Substitutions in an antibody Fv modelled against a winged helix-turn-helix domain

The target was a winged helix-turn-helix domain from Bacteroidota: MENKKRYYLALSKNSGRLNELDLGEILGFEDNETMQIITQLLSEHKIEYYEKGRCNYIIMKGFRGKNRKVYLY

The starting Fv had heavy (H:) and light (L:) chains, each numbered sequentially: VH: QVQLVQSGAEVRKPGASTKVSCKASGYTSTNHLDHWVRQAPGQGLEWMGIILIHFNYATYAQKLQGRVTMTRDTSTSTVYMELSSLRSEDTAVYYCARRGPRTQGEENPSEYWGQGTLVTVSS VL: QSVLTQPSSVSGTPGQRVTISCSGSSSYMGDYYVNWYQQLPGTAPKLLIYGNDDRPSGVPDRFSGSKSGTSASLAISGLQSEDEADYYCAALPSSSPEYVFGGGTKLTVL

The two are predicted to dock like this:
Amino acid sequence: MENKKRYYLALSKNSGRLNELDLGEILGFEDNETMQIITQLLSEHKIEYYEKGRCNYIIMKGFRGKNRKVYLY
Amino acid sequence: QVQLVQSGAEVRKPGASTKVSCKASGYTSTNHLDHWVRQAPGQGLEWMGIILIHFNYATYAQKLQGRVTMTRDTSTSTVYMELSSLRSEDTAVYYCARRGPRTQGEENPSEYWGQGTLVTVSS
Amino acid sequence: QSVLTQPSSVSGTPGQRVTISCSGSSSYMGDYYVNWYQQLPGTAPKLLIYGNDDRPSGVPDRFSGSKSGTSASLAISGLQSEDEADYYCAALPSSSPEYVFGGGTKLTVL
């Protein structure tokens, strides 16, 4: 499974527990890879910036309501 | 209310550089996304790159790699896009765009665009 | 030529439903979401649809999006003269960090 998809799935389950870089580290990503994945997901409008969370990024509001069939890795 | 104000139109010679600014008002956070899109006269949109302002981390379109640099000044809420080694095909309107932050319970996030900056490259 | 293919123009009359297609290879369209932008004459682009079919606040519900396989579609129902604009699809491919716009479609309201 593509690393972008692995990160997206992990972010969707994170519930604000880990910040975005620590989440990448758990998945075995270097920080630059995590930041690159974040730029991709932001460009696709799959995630959005969330200023008040421990993690600065969350699943885009429209996708949160549609994530009933999120893939498992 | 968020507004993005870009620097004014420029005329440059081939081989020179241009540095276009994009200043936000109404923002207080440095944790925003800024991306740049250009449009040659009579042509479609071309994505140039994106900067994660919080991380000061940018990625660029492969076609422009090595000629484009995006930087930030968090104290003035300004992002700069610099394009070097200009060619006639770089003549375009350059747009910046940002997304506002989302807080829990807020409306869908808004995407804000600058007014555009015409850069003309002529010999 | 863009890797995302749109018709160069479409036209309709007020009140009609028109569609604008966007197609690409499976590497651009397969598992990925498509966004749509509207550009009114002389203005900056505006995000119209994101995530294939979601509307940002302020976009009327007569604009709708859909995607099936490697093809996406923007539909505009109840066509109005103010809908005359250029429309762009956009997507991010799986093999590249580079965001891509389609070539654009000029919508003319007759």

Every structure and outcome below reflects how a structure prediction model saw the interface, and none was measured in a laboratory.

The first variant, L:D53Q in CDR-L2, left predicted affinity about the same. L:Asp53 had only grazed the target's Lys66, and the glutamine found no steady partner, suggesting that this charge contributed little. Some CDR-H3 contacts also lapsed without evident cost. The starting design remained the reference, the best design so far.

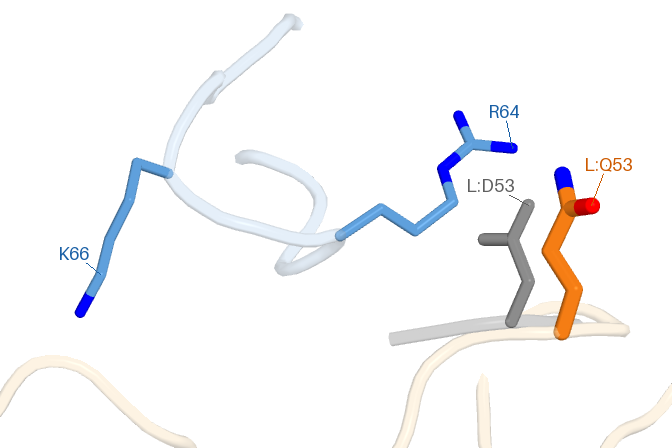
L:D53Q is shown with target Arg64 and Lys66, with the old side chain in gray, the new one in orange and target residues in blue. The close-ups each come from a single predicted structure, whose polar contacts are dashed; the text follows the consensus of the predictions, so the two can differ.

H:R99Q/H:N108S in CDR-H3 outperformed the reference in silico. H:Arg99 had hydrogen-bonded to the backbone of target Leu42 and packed against Leu42 and His45, whereas the glutamine only brushed this patch. H:Ser108 gave up the asparagine's faint contact with target Lys61. These thinner contacts did not explain the gain, and neither substitution was tested alone. Both were carried forward in the new reference.

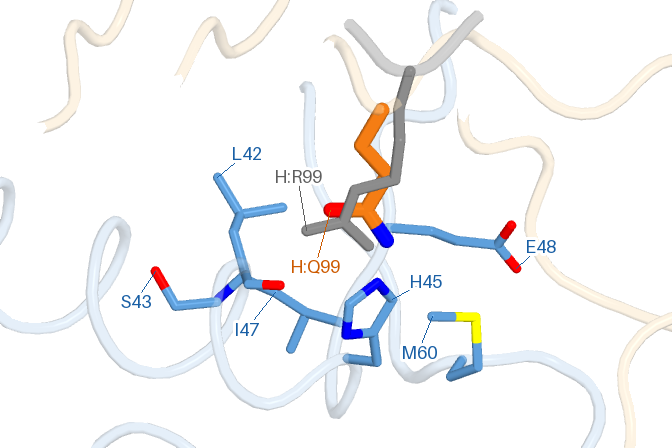
H:R99Q is shown among target Leu42, His45, Ile47 and Glu48.

L:D31N/L:L92K produced a large predicted loss and was dropped. In CDR-L1, L:Asp31 had formed a salt bridge with target Lys5, despite lying near Glu2. In CDR-L3, L:Leu92 had rested against target Gln40 and Glu44. The variant could not be placed reliably, so the loss of the ion pair and the introduction of charge at a packing site were only possible causes.

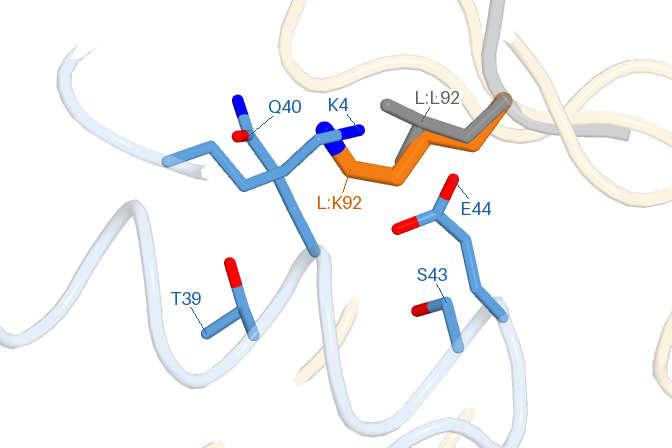
L:L92K is overlaid on the reference pose near target Lys4, Gln40, Ser43 and Glu44.

With H:Y57T/L:D31G, predicted affinity fell, and the reference was kept. H:Tyr57 in CDR-H2 had lain along a target helix at Met35, Gln36 and Thr39, while the shorter threonine scarcely reached Met35. H:Leu52 also lost its packing against target Thr39, and L:Gly31 could not form the salt bridge to target Lys5. Either substitution could have been responsible.

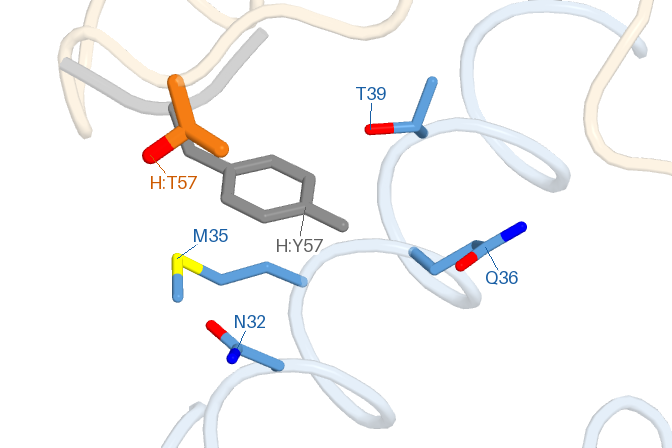
H:Y57T is shown beside target Asn32, Met35, Gln36 and Thr39.

H:Y57W/H:E107F had a neutral predicted effect and was not retained. The tryptophan preserved the packing against target Met35, Gln36 and Thr39 and added a hydrogen bond to Asn32, so the helix appeared to accommodate a larger ring. In CDR-H3, H:Phe107 made only glancing contact with target Lys61, as the glutamate had.

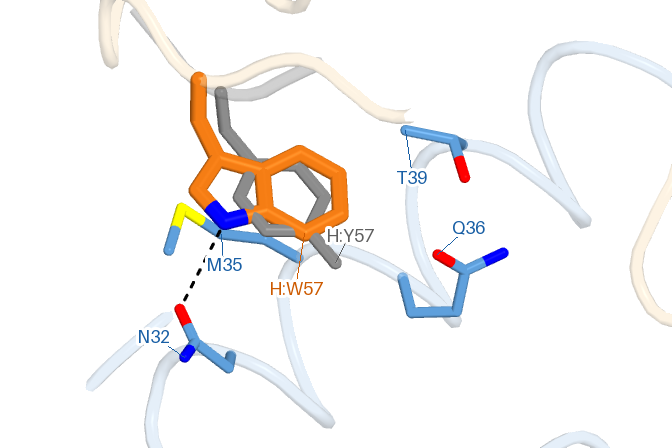
H:Y57W is shown with target Asn32, Met35, Gln36 and Thr39.

H:Y57L/L:Y99R underperformed in silico by a wide margin and was discarded. It removed the aromatic ring from the target's Met35 and Gln36 surface and put a charged residue in CDR-L3, where L:Tyr99 had packed against target Ser43. No dependable pose emerged to show which change mattered.

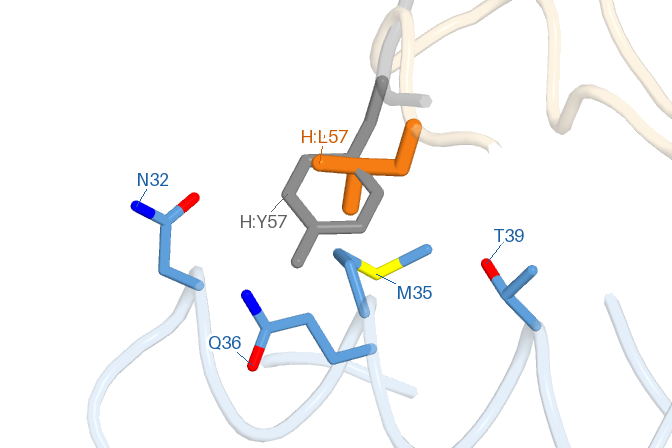
H:Y57L is drawn with target Asn32, Met35, Gln36 and Thr39.

For H:Y57V/L:D54E, the predicted effect was strongly negative, and the reference stood. L:Asp54 in CDR-L2 had only skimmed target Phe63, whereas H:Tyr57 had covered helix surface that a small, branched valine would struggle to span. This made the heavy-chain change a plausible cause, although the pairing and an uncertain pose left the question open.

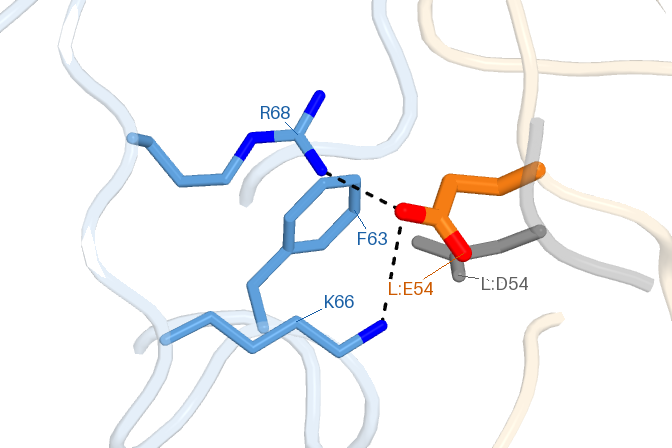
L:D54E is shown near target Phe63, Lys66 and Arg68.

H:Y57F/L:Y32A roughly matched the reference in silico and was not adopted. The phenylalanine packed against target Asn32, Met35 and Gln36, suggesting that the ring mattered more than the tyrosine hydroxyl. L:Tyr32 in CDR-L1 had made marginal contact with target Glu44, which the alanine lost without apparent penalty.

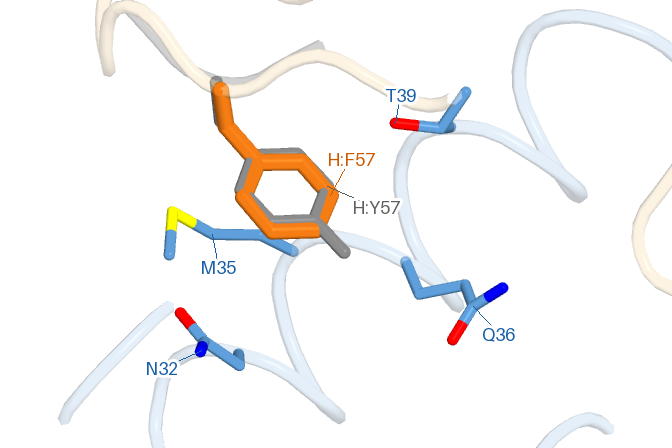
H:Y57F is shown alongside target Asn32, Met35, Gln36 and Thr39.

H:E111A in CDR-H3 gave a predicted loss and was set aside. The glutamate had hydrogen-bonded to target His45, which an alanine side chain cannot do. The histidine may have needed a polar partner in this design, but the variant's placement was too uncertain to confirm that.

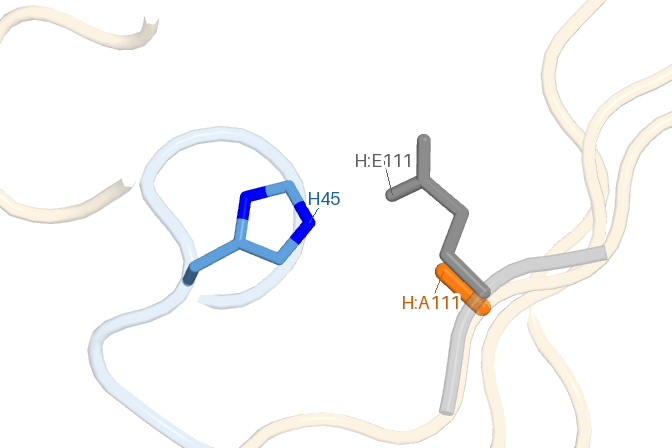
H:E111A is overlaid on the reference pose beside target His45.

The framework substitution L:Y50F made no appreciable difference to predicted affinity and was not kept. The phenylalanine maintained the tyrosine's packing against target His45 and also reached Met60. The hydroxyl therefore appeared dispensable.

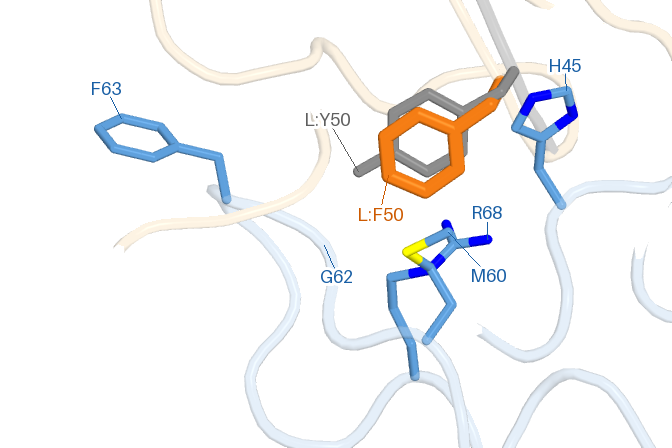
L:Y50F is shown with target His45, Met60 and Phe63.

With H:L33F/H:L52F, predicted affinity fell sharply, leaving the reference unchanged. H:Leu33 in CDR-H1 had packed against target Leu42, and H:Leu52 in CDR-H2 against target Met35, Ile38 and Thr39. Bulkier rings may have crowded this helix face, although the model offered no reliable pose and the two effects could not be separated.

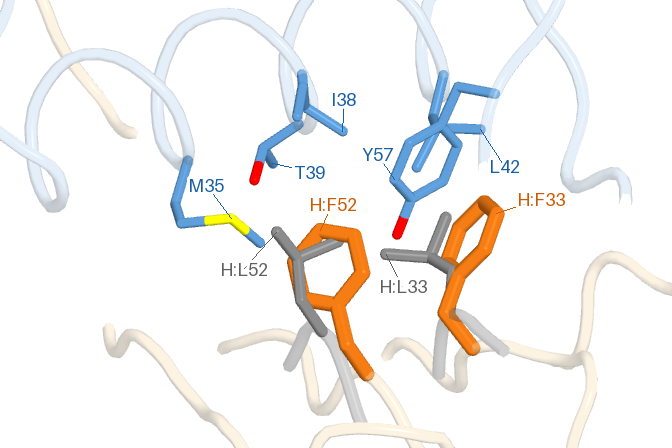
H:L33F/H:L52F is shown with target Met35, Ile38, Thr39 and Leu42.

H:Y57Q underperformed in silico and was rejected. The glutamine kept the packing against target Met35 but not Gln36 or Thr39, and H:Leu52 again lost its packing against target Thr39. This single substitution supported the inference that the position favored an aromatic ring: variants with tryptophan or phenylalanine had held level, while those with threonine, leucine or valine had not.

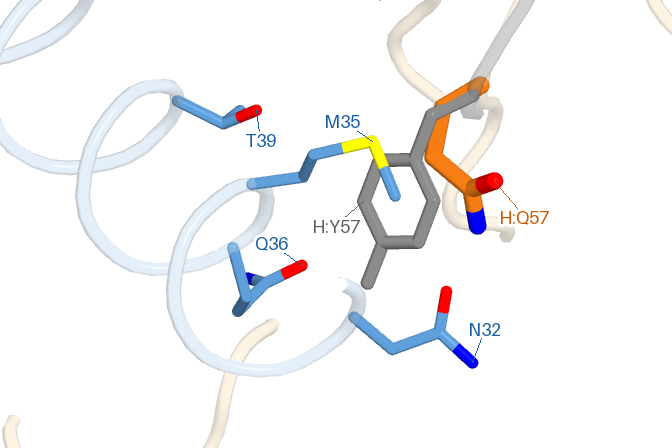
H:Y57Q is drawn beside target Asn32, Met35, Gln36 and Thr39.

H:R102W in CDR-H3 had a negative predicted effect and was not retained. The arginine had formed a salt bridge with Glu48 on a target strand, an interaction unavailable to the bulky, uncharged tryptophan. Losing it was a plausible cause, but the variant's contacts could not be determined with confidence.

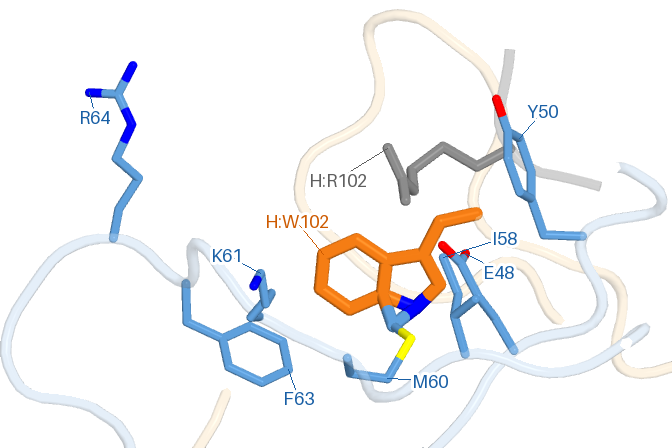
H:R102W is shown with target Glu48, Tyr50, Lys61 and Arg64.

H:P101A/L:S94R brought neither a predicted gain nor a loss and was not carried forward. In CDR-H3, the alanine packed against target Tyr49 and Glu51, where the proline had only brushed Tyr49, and H:Arg102 regained a backbone hydrogen bond to that tyrosine. L:Arg94 in CDR-L3 stayed at the fringe of target Glu2, like the serine. Added contacts thus did not guarantee a better prediction.

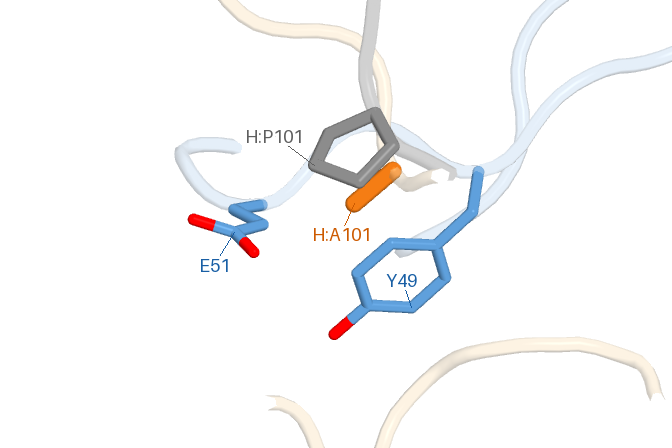
H:P101A is shown beside target Tyr49 and Glu51.

H:R102V resulted in a predicted loss, and the reference stood. The valine packed against target Glu48 but could not pair with its charge, and both H:Leu52 and H:Tyr57 lost their packing against target Thr39. New contacts from H:Gln99 to target His45 and from L:Asp54 to target Phe63 did not compensate. That both a large and a small neutral residue fell short suggested that the arginine's charge mattered.

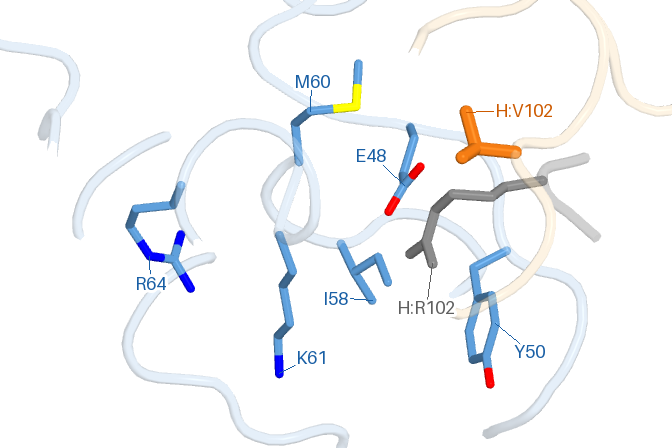
H:R102V is shown among target Glu48, Tyr50, Ile58 and Met60.

H:R102V/L:Y33G underperformed in silico and was dropped. Besides removing the partner of target Glu48, it took away the CDR-L1 ring that had lain against target Lys46. The complex was not modelled reliably, and because the valine alone had already been unfavorable, the glycine's contribution remained unknown.

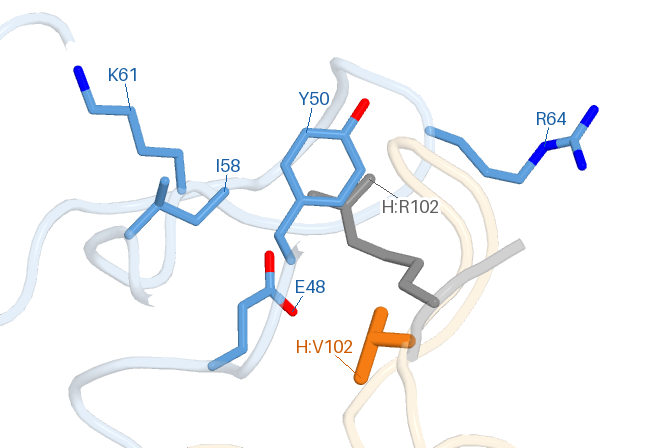
H:R102V is drawn with target Glu48, Tyr50, Lys61 and Arg64.

For H:F55L/L:Y99F, predicted affinity fell, and neither substitution was kept. H:Phe55 in CDR-H2 had covered target Glu20, Leu21 and Met35, of which the leucine retained only the latter two. L:Phe99 made lighter contact with target Ser43 than the tyrosine had, and L:Leu47 no longer packed against target His45. H:His54 gained contacts with target Glu20, Tyr49 and Asn56, but reduced packing at either substituted site may have outweighed them.

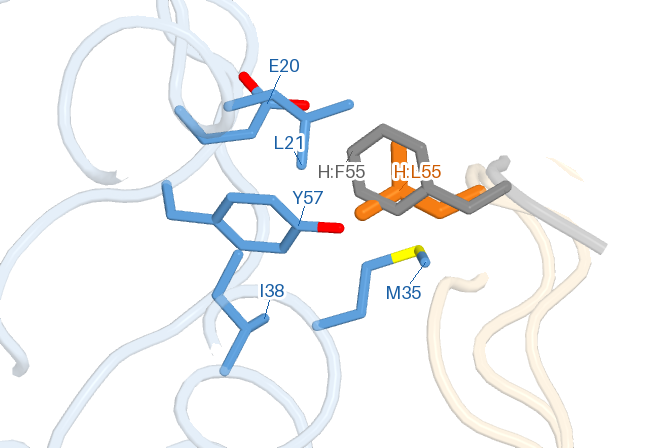
H:F55L is shown with target Glu20, Leu21, Met35 and Ile38.

H:L52N in CDR-H2 gave a large predicted gain and became the reference. The leucine had packed against target Met35, Ile38 and Thr39, whereas the asparagine both packed against Thr39 and hydrogen-bonded to it. Nearby, H:Phe55 gained packing against the target's Ile38 and Tyr57, and H:Leu33 against target Ser43. A compact amide probably suited the threonine hydroxyl and may have let its neighbors settle closer. The gain came despite the loss of packing from H:Tyr57 to target Thr39 and from H:Pro109 to target Met60, and of the hydrogen bond from H:Glu111 to target His45.

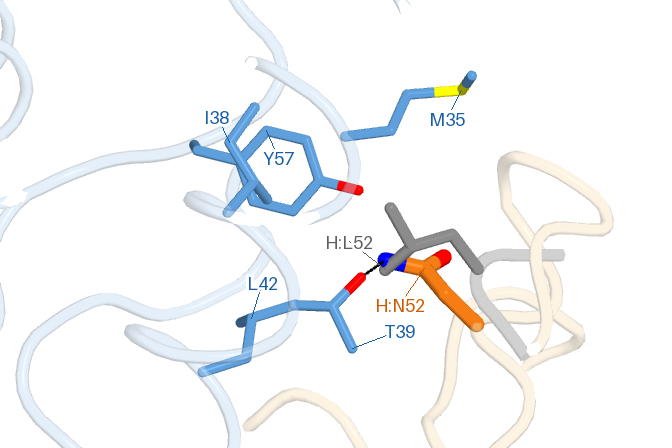
H:L52N is shown among target Met35, Ile38, Thr39 and Leu42.

The best design overall carried H:L52N/H:R99Q/H:N108S, far outperformed the starting Fv in silico and had a confidently predicted interface: VH: QVQLVQSGAEVRKPGASTKVSCKASGYTSTNHLDHWVRQAPGQGLEWMGIINIHFNYATYAQKLQGRVTMTRDTSTSTVYMELSSLRSEDTAVYYCARQGPRTQGEESPSEYWGQGTLVTVSS VL: QSVLTQPSSVSGTPGQRVTISCSGSSSYMGDYYVNWYQQLPGTAPKLLIYGNDDRPSGVPDRFSGSKSGTSASLAISGLQSEDEADYYCAALPSSSPEYVFGGGTKLTVL

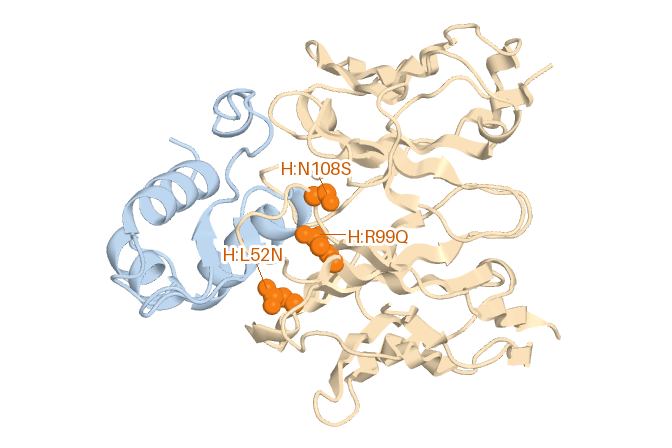
The whole final complex is shown with the target in pale blue, the binder in pale orange and the side chains of H:L52N/H:R99Q/H:N108S as orange spheres.

The predictions favored a binder that fitted the target helix from Met35 to Ser43 with a mix of polar and aromatic side chains. The clearest preferences were for a small hydrogen-bonding residue, H:Asn52, opposite target Thr39, and for an aromatic ring at H:57 over target Met35 and Gln36. H:Leu33, H:Phe55 and L:Leu92 supplied surrounding packing, although they were changed only in paired substitutions. Beyond the helix, target Glu48 appeared to need a positive partner at H:102. Target His45 was served by an aromatic ring at L:50, either tyrosine or phenylalanine, and by a hydrogen bond, which came from H:Glu111 earlier and from H:Gln99 in the final design.

The predictions disfavored non-aromatic residues at H:57, uncharged hydrophobic residues at H:102 and alanine at H:111. With less certainty about the individual positions, they also argued against enlarging H:33 and H:52 together and against placing positive charge at the CDR-L3 packing sites L:92 and L:99.